# Reading substitutions in a minibinder for a universal stress protein

The surface covered here is a patch of strands and loops, with a little helix, on a universal stress protein from Actinomycetes (possibly one domain of it). The binder has 72 residues and three helices. All structures and binding effects come from computer predictions, not measurements.

Target: MTIVGVDTGSRSLREADHLIHDLVDRLRLPVVACTHLIRGARPHVAVSLEFDGPWSELVDFTAGVAVGADRSGPPDLSAAAVEALAQHRVSGRAVVFPGSGGLTGGVRVGDVLARSPITRFQVIGGPDQPGPDDVLDTRDHLRPEWQAGELVLAVTPAGPGRYAPFEVPNPTPCCADHD

Starting binder: VDEEPEYSEEEIEELKRAMRKLLEDEYGFDPESDDDEAFEAYIREYMKNYPNPHFRRLMRALLRYLRRKRRR

This is the structural model for those sequences.
């Protein structure tokens, strides 16, 4: 089992998600991959990947990489890669996880719990918890988070017996970019 | 007129924290940023991209709450 931290200096979740999908496609293995916010003077997003196979050089020398005790790349990026490695499955936003490829369209809440490591829902904007027969409209974009040893998906009510993920796909605000 | 307030203060504060986290994740902002107008603009744009009216209602409640707090 290999766990790798990688930091290419992604400035957004969108960039980090694209990096993850690119690496996953090239690894051609089942992967658990997460994003991690790196705070400090230059806030940005690093990633962590877990898979059963060797790490090869899928990123160039300009990226920070941490694998076990080995580090490479520019010092600030390799330090952030170490942090991402250390936080894997402890905190962070899961982009690829066991069962994630099959959780598309509308799915039963019970199936989410049975077919993935998601164990809990955080309901934002409603008092009730989803029942097993309720429907999650995944929008093909599930980004649960590791919290205190659990993988938790934030959701919001979306109609009677229906929920949707709180995070929407690629939510770049138009006004924030155009002001 | 009928069901007010629709959300408790605790629910709205949870929503506020969730939206601040999304903004921080997207732009790398410190969640303690004091630019309330940028935060409100982000919320409005996020609402435009959202697929259901229940979310829009929730975001409007957050916007009303933020405007109340800002006057203090």
């Amino acid at each position: 089992m290999t766990i790798v931290g990688v930091d290419t200096g992604s400035r957004s979740l969108r960039e980090a998600d694209h990096l993850i999908h690119d690496l996953v496609d090239r690894l051609r293995l089942p992967v658990v991959a997460c994003t991690h916010l790196i705070r400090g003077a230059r806030p940005h997003v690093a990633v962590s990947l877990e898979f059963d196979g060797p790490w090869s050089e899928l990123v160039d020398f300009t990226a920070g990489v941490a694998v076990g005790a080995d580090r490479s790349g520019p010092p600030d990026l390799s330090a952030a890669a170490v942090e991402a490695l250390a936080q894997h499955r402890v905190s962070g936003r899961a982009v690829v996880f066991p069962g994630s490829g099959g959780l598309t369209g509308g799915v039963r809440v019970g199936d989410v719990l049975a077919r993935s490591p998601i164990t809990r829902f955080q309901v934002i904007g409603g008092p009730d918890q989803p029942g097993p027969d309720d429907v999650l409209d995944t929008r093909d974009h599930l980004r649960p988070e590791w919290q205190a040893g659990e993988l938790v998906l934030a959701v919001t009510p979306a109609g009677p017996g229906r929920y949707a993920p709180f995070e929407v796909p690629n939510p770049t605000p138009c006004c924030a970019d155009h002001d | 007129v009928d069901e007010e307030p629709e959300y408790s203060e605790e629910e709205i504060e949870e929503l506020k924290r969730a939206m601040r986290k999304l903004l921080e994740d997207e732009y790398g902002f410190d969640p303690e940023s004091d630019d309330d107008e940028a935060f409100e603009a982000y919320i409005r744009e996020y609402m435009k991209n959202y697929p259901n009216p229940h979310f829009r209602r929730l975001m409007r409640a957050l916007l009303r709450y933020l405007r109340r707090k800002r006057r203090r």

Substitutions are always in the binder. Each round begins from the best design so far, which changes only when a variant is predicted to beat it.

## Round 1

Q: Binder loop residue Y7 grazes target G125. Is Y7F likely to strengthen binding?

A: No, it is probably neutral, and Y7 stays. Phenylalanine grazes G125 too, suggesting that the hydroxyl adds little. Binder H54 gains contacts with target G125 and P157, to no evident benefit.

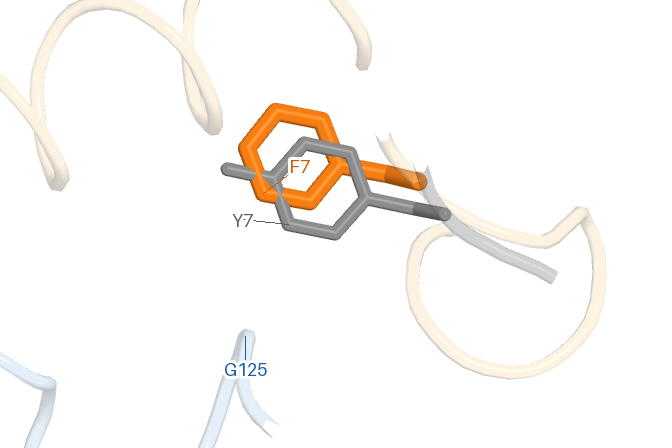
Y7F beside target G125, with the old side chain gray, the new one orange and target residues blue. Dashes in these pictures mark polar contacts in a single prediction; a bond that most other predictions lack is treated as absent in the text.

## Round 2

Q: Binder Y46, in helix 2, hydrogen-bonds to the backbone of target F166 and V168 and rests against V168 and P171. Is the Y46M variant predicted to hold on as well as before?

A: No, it is expected to hold on less well and is dropped. It cannot be placed reliably on the target. Methionine lacks both the ring and the hydroxyl, so it probably cannot replace tyrosine's grip on this loop.

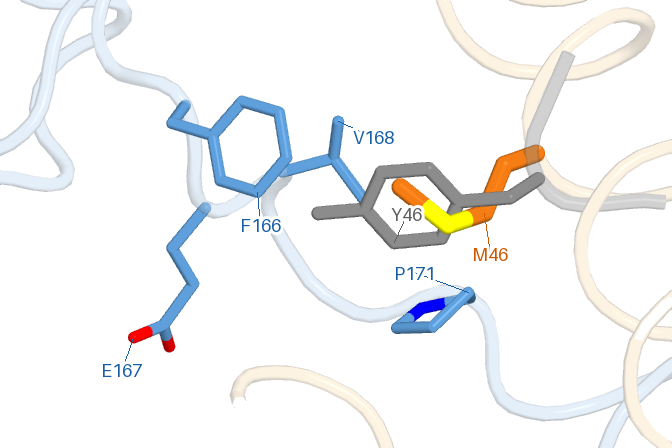
Y46M with target F166, E167, V168 and P171.

## Round 3

Q: In binder helix 1, M19 contacts target F166, E26 brushes R11, S12 and L13, and Y27 lies against P173. Do M19W, E26D and Y27R improve the modelled fit?

A: No, predicted binding worsens, and all are discarded. The binder's position becomes uncertain. Tryptophan may crowd F166, or arginine may suit P173 less than a flat ring does, but the effects cannot be separated.

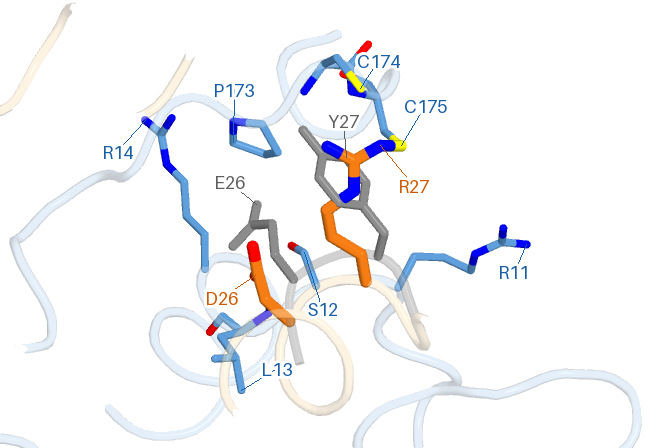
E26D and Y27R near target R11 to R14 and P173 to C175.

## Round 4

Q: Binder K48, in helix 2, has no lasting contact with the target. What is the expected affinity change for K48R?

A: None to speak of, so K48 stays. Arginine finds no regular partner either, and keeping the same charge at an unengaged position plausibly changes little.

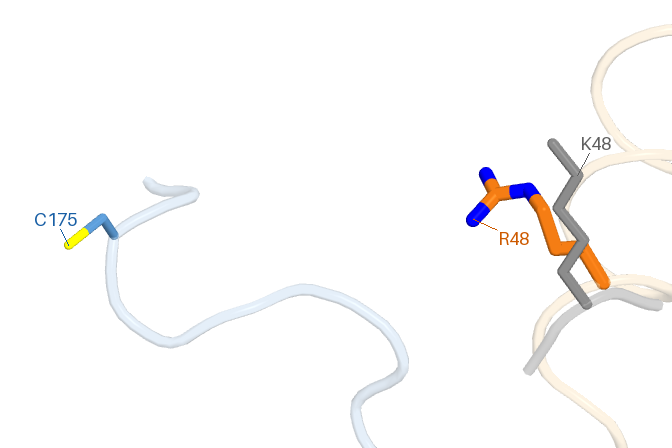
K48R with target C175.

## Round 5

Q: Binder loop residue N49 skims target R139 and T172, while L58 in helix 3 sits against I124 and G125. Are N49Y and L58F likely to strengthen binding?

A: No, they probably weaken it, and neither is kept. No dependable binding arrangement emerges. Either new ring could be too bulky for its spot.

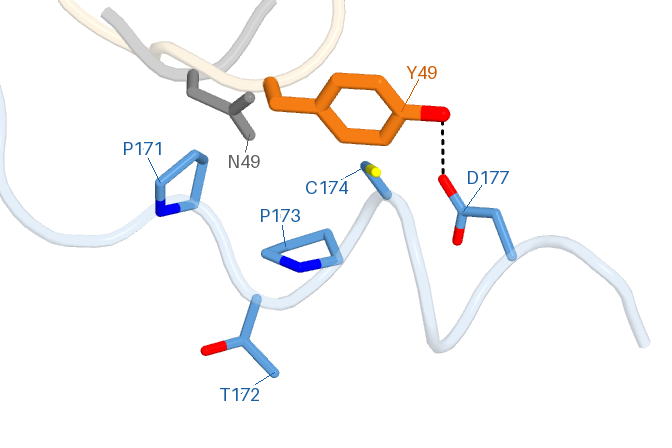
N49Y near target P171 to C174 and D177.

## Round 6

Q: Binder H54, in helix 3, rests on target A158 and G159. Does the H54Y variant hold on as well as before in the prediction?

A: Yes, and it is predicted to hold even better, becoming the best design so far. Tyrosine meets the same residues, while binder D25 loses touch with target L13. The contacts do not explain the gain, though a larger ring may cover these small residues more fully.

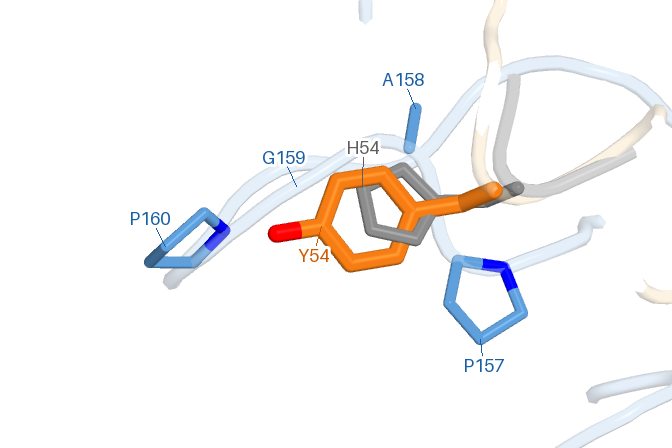
H54Y with target P157, A158, G159 and P160.

## Round 7

Q: Binder M59, in helix 3, only just reaches target F166. Does M59F improve computed complementarity?

A: No, predicted binding worsens, and M59 stays. The new ring makes no consistent target contact. So faint a lost contact explains little; perhaps the rigid ring disturbs the binder's own packing.

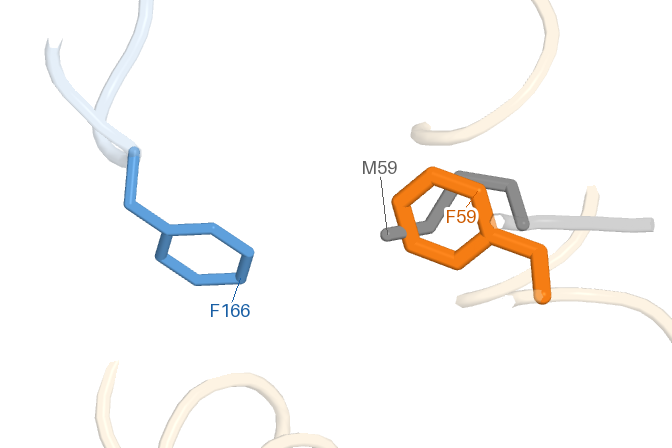
M59F with target F166.

## Round 8

Q: In binder helix 1, E14 lightly touches target Q122 and V123, A18 nestles against F166, and L22 contacts F166 and E167. What is the expected affinity change for E14Y, A18G and L22N?

A: A large decrease is predicted, and the set is dropped. The complex has no trustworthy arrangement. Glycine tends to loosen helices and asparagine puts a polar group beside F166, though no single substitution can be blamed.

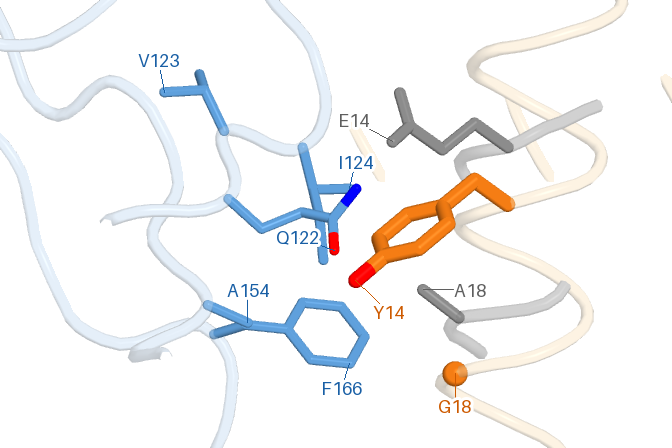
E14Y and A18G near target Q122, V123, I124, A154 and F166.

## Round 9

Q: In binder helix 1, L15 leans on target I124 and F166, and M19 on F166. Are L15A and M19A likely to strengthen binding?

A: Yes, likely, and both are carried forward. The alanines only graze those partners, but binder E14 now contacts target I124, K21 rests against E145, and D25 regains L13. Smaller side chains may let the whole helix settle better, although neither is tested alone.

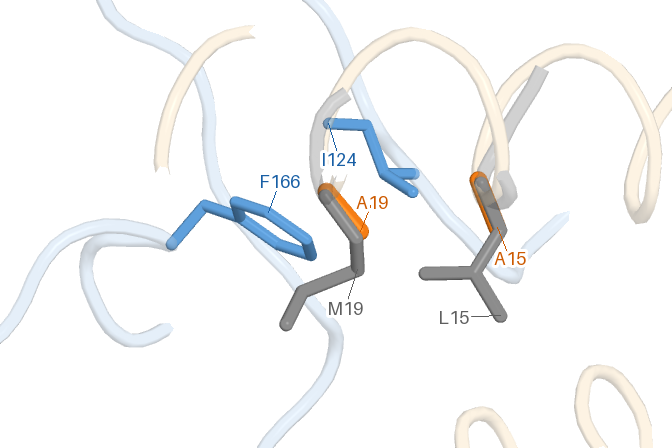
L15A and M19A with target I124 and F166.

## Round 10

Q: Binder A18 in helix 1 contacts target I124 and F166; in helix 3, Y54 covers P157 to G159 and F55 meets T156 and F166. With A18L, Y54F and F55Y, is the binder predicted to hold on as well?

A: No, it is expected to hold on far less well, and none is kept. Its placement becomes unreliable. Added bulk at 18 or 55 may crowd F166, and losing the hydroxyl at 54 could also matter.

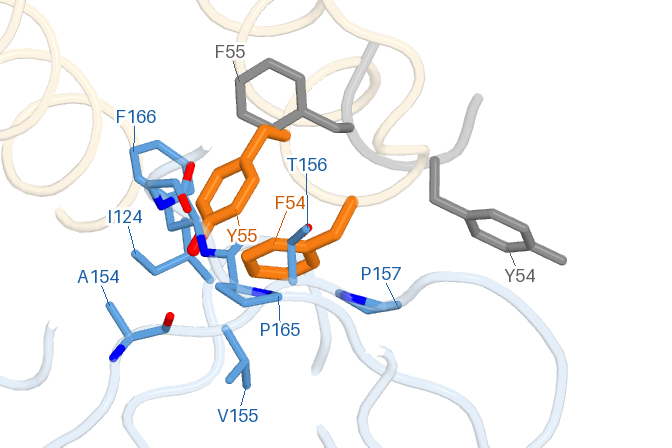
Y54F and F55Y, overlaid on the earlier design's pose, near target I124, A154 to P157 and P165 to E167.

## Round 11

Q: Binder E45 in helix 2 touches target H178, and loop residue N52 contacts A158 and hydrogen-bonds to the P157 backbone. Do E45L and N52H improve the modelled fit?

A: No, predicted binding worsens, and both are discarded. Leucine makes no stable target contact. Histidine still touches A158 but bonds to its backbone instead, and binder E14 loses target I124. Either the lost contacts or the moved bond could be responsible.

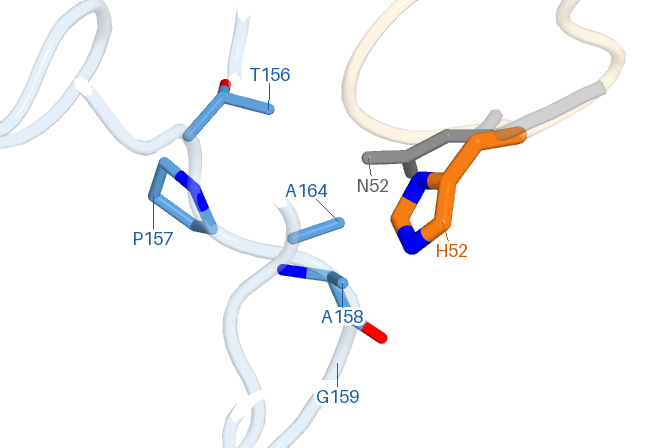
N52H with target T156 to G159 and A164.

## Round 12

Q: In binder helix 1, A15 grazes target I124 and F166 while A18 sits against them; loop residue P31 brushes R39. What is the expected affinity change for A15I, A18I and P31E?

A: A large predicted decrease, so the set is dropped. No convincing complex forms in the model. Branched isoleucines may push helix 1 off the target, consistent with round 9, though removing proline could also alter the loop.

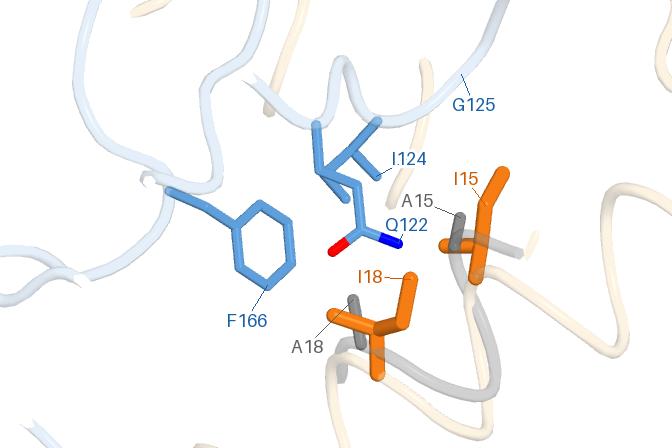
A18I and A15I near target Q122, I124, G125 and F166.

## Round 13

Q: Binder E14 in helix 1 hydrogen-bonds to target Q122 and contacts I124, while loop residue N49 skims P171. Are E14P and N49V likely to strengthen binding?

A: No, they probably weaken it greatly, and neither is kept. Both new residues lack lasting target contacts. Proline gives up the Q122 bond and tends to break helices, making it the likelier but unproven cause.

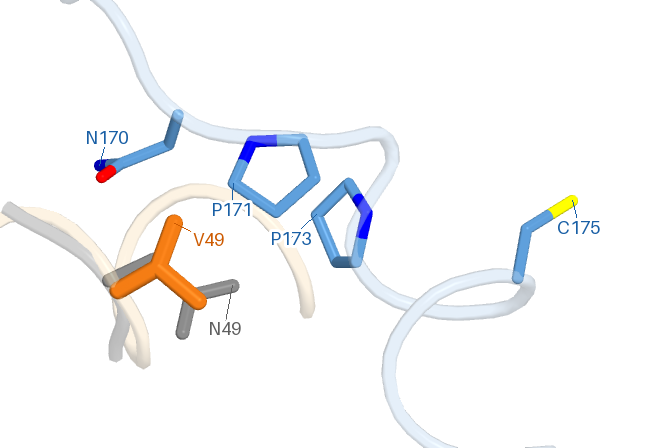
N49V near target N170, P171, P173 and C175.

## Round 14

Q: In binder helix 1, E11 brushes target G126 and P127, and E26 contacts L13 near the like-charged E167; loop residue N49 skims P171. Is a variant with E11M, E26N and N49S predicted to hold on as well?

A: Yes, about as well in the prediction, so the best design so far stands. Methionine lies against G125 and G126, asparagine keeps L13 without the charge repulsion, and serine grazes V168. These apparent benefits may be small or may be offset.

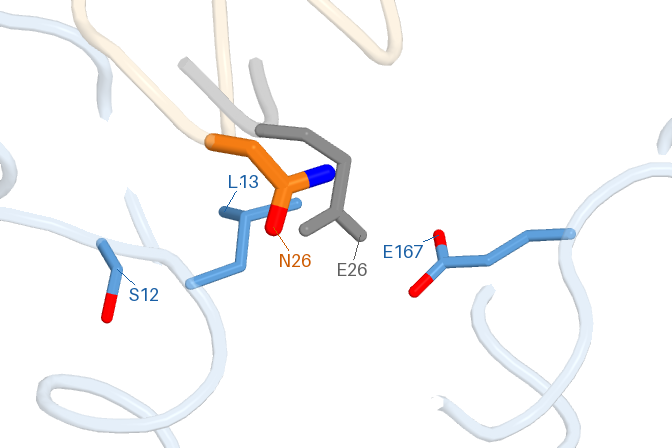
E26N with target S12, L13 and E167.

## Round 15

Q: Binder D25 in helix 1 contacts target L13 near the like-charged E145, loop residue N49 skims P171, and F55 in helix 3 meets T156 and F166. Do D25R, N49D and F55V improve computed complementarity?

A: Yes, predicted binding improves, and all are carried forward. Arginine keeps L13 and forms a salt bridge with E145, aspartate grazes P173, and valine retains F166. The binder shifts: its E11 and P31 settle against target G126 and R39, and its E24 leaves L37. Binder Y50 trades a bond to the P165 backbone for one to V168, and N52 loses its P157 bond. Turning repulsion into attraction plausibly helps, but D25R is not tested alone.

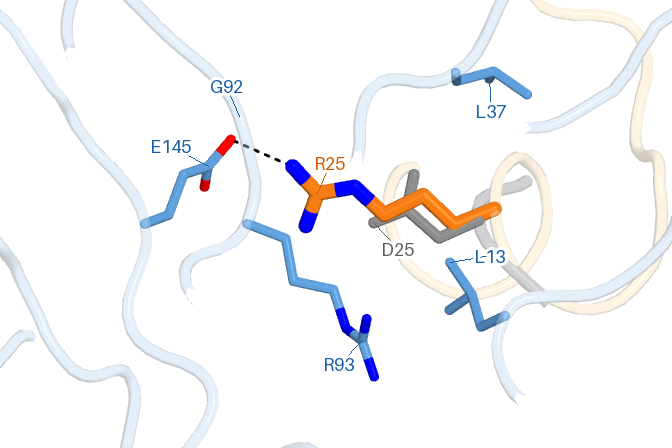
D25R with target L13, L37, G92, R93 and E145.

## Round 16

Q: Binder E45 in helix 2 now has no regular target partner, and loop residue N52 contacts target V168 and hydrogen-bonds to the P165 backbone. What is the expected affinity change for E45R and N52D?

A: A large decrease is predicted, and both are discarded. Arginine grazes C175 and A176, while aspartate keeps V168 and forms a salt bridge with R139. Binder Y46 gains target A176, and M47 and M59 gain F166. However, the P165 bond disappears, as does binder P51's backbone bond to R139. Those losses may outweigh the gains, since aspartate cannot donate a hydrogen bond as asparagine does.

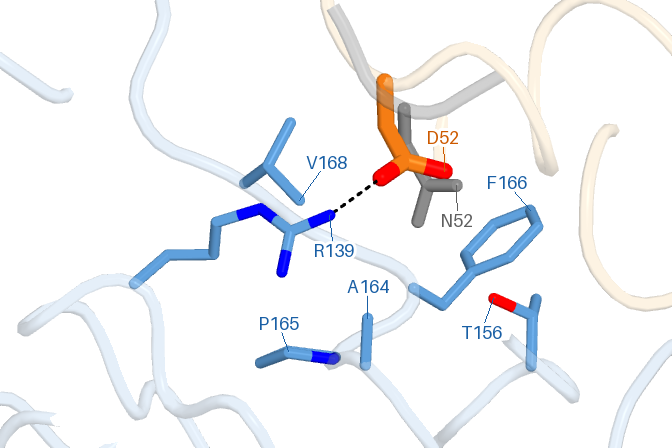
N52D with target R139, T156, A164, P165, F166 and V168.

## Round 17

Q: Binder M59 and R64, both in helix 3, make no persistent target contact. Are M59F and R64E likely to strengthen binding?

A: No, they probably weaken it greatly, and neither is kept. The binder's placement becomes uncertain, which lost contacts cannot explain. M59F also fared worse alone in round 7, and the charge reversal may further unsettle the binder.

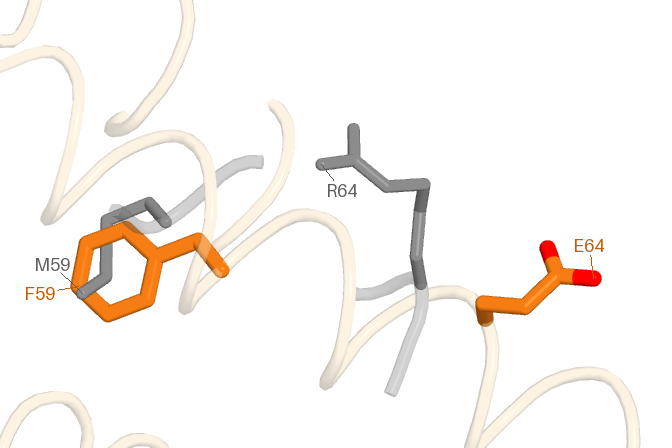
M59F and R64E, with no target residue close enough to draw.

## What this target wants

The best design overall comes from round 15 and carries L15A, M19A, D25R, N49D, H54Y and F55V. It is predicted to bind far better than the start, with a confidently modelled interface.

Final binder: VDEEPEYSEEEIEEAKRAARKLLEREYGFDPESDDDEAFEAYIREYMKDYPNPYVRRLMRALLRYLRRKRRR

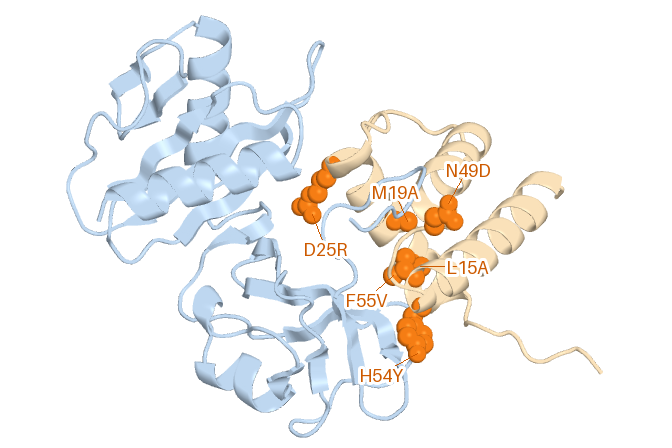
The final complex, with the target pale blue, the binder pale orange and side chains that differ from the start as orange spheres.

The predictions favor compact nonpolar side chains around target I124 and F166: binder A18, L22, V55 and L58, with alanines at 15 and 19. They favor tyrosine at binder 54, over target P157 and A158, and over methionine at 46. Around the edge, binder K21 and R25 pair with target E145, E24 pairs with R39, and E14 bonds to Q122. Binder Y50, P51 and N52 hold target V168 and hydrogen-bond to V168, R139 and P165, respectively.

The predictions disfavor phenylalanine at 59. More tentatively, since these changes came in groups, they argue against extra bulk at 15, 18 or 19, glycine or proline within helix 1, and replacing N52, even to gain a salt bridge.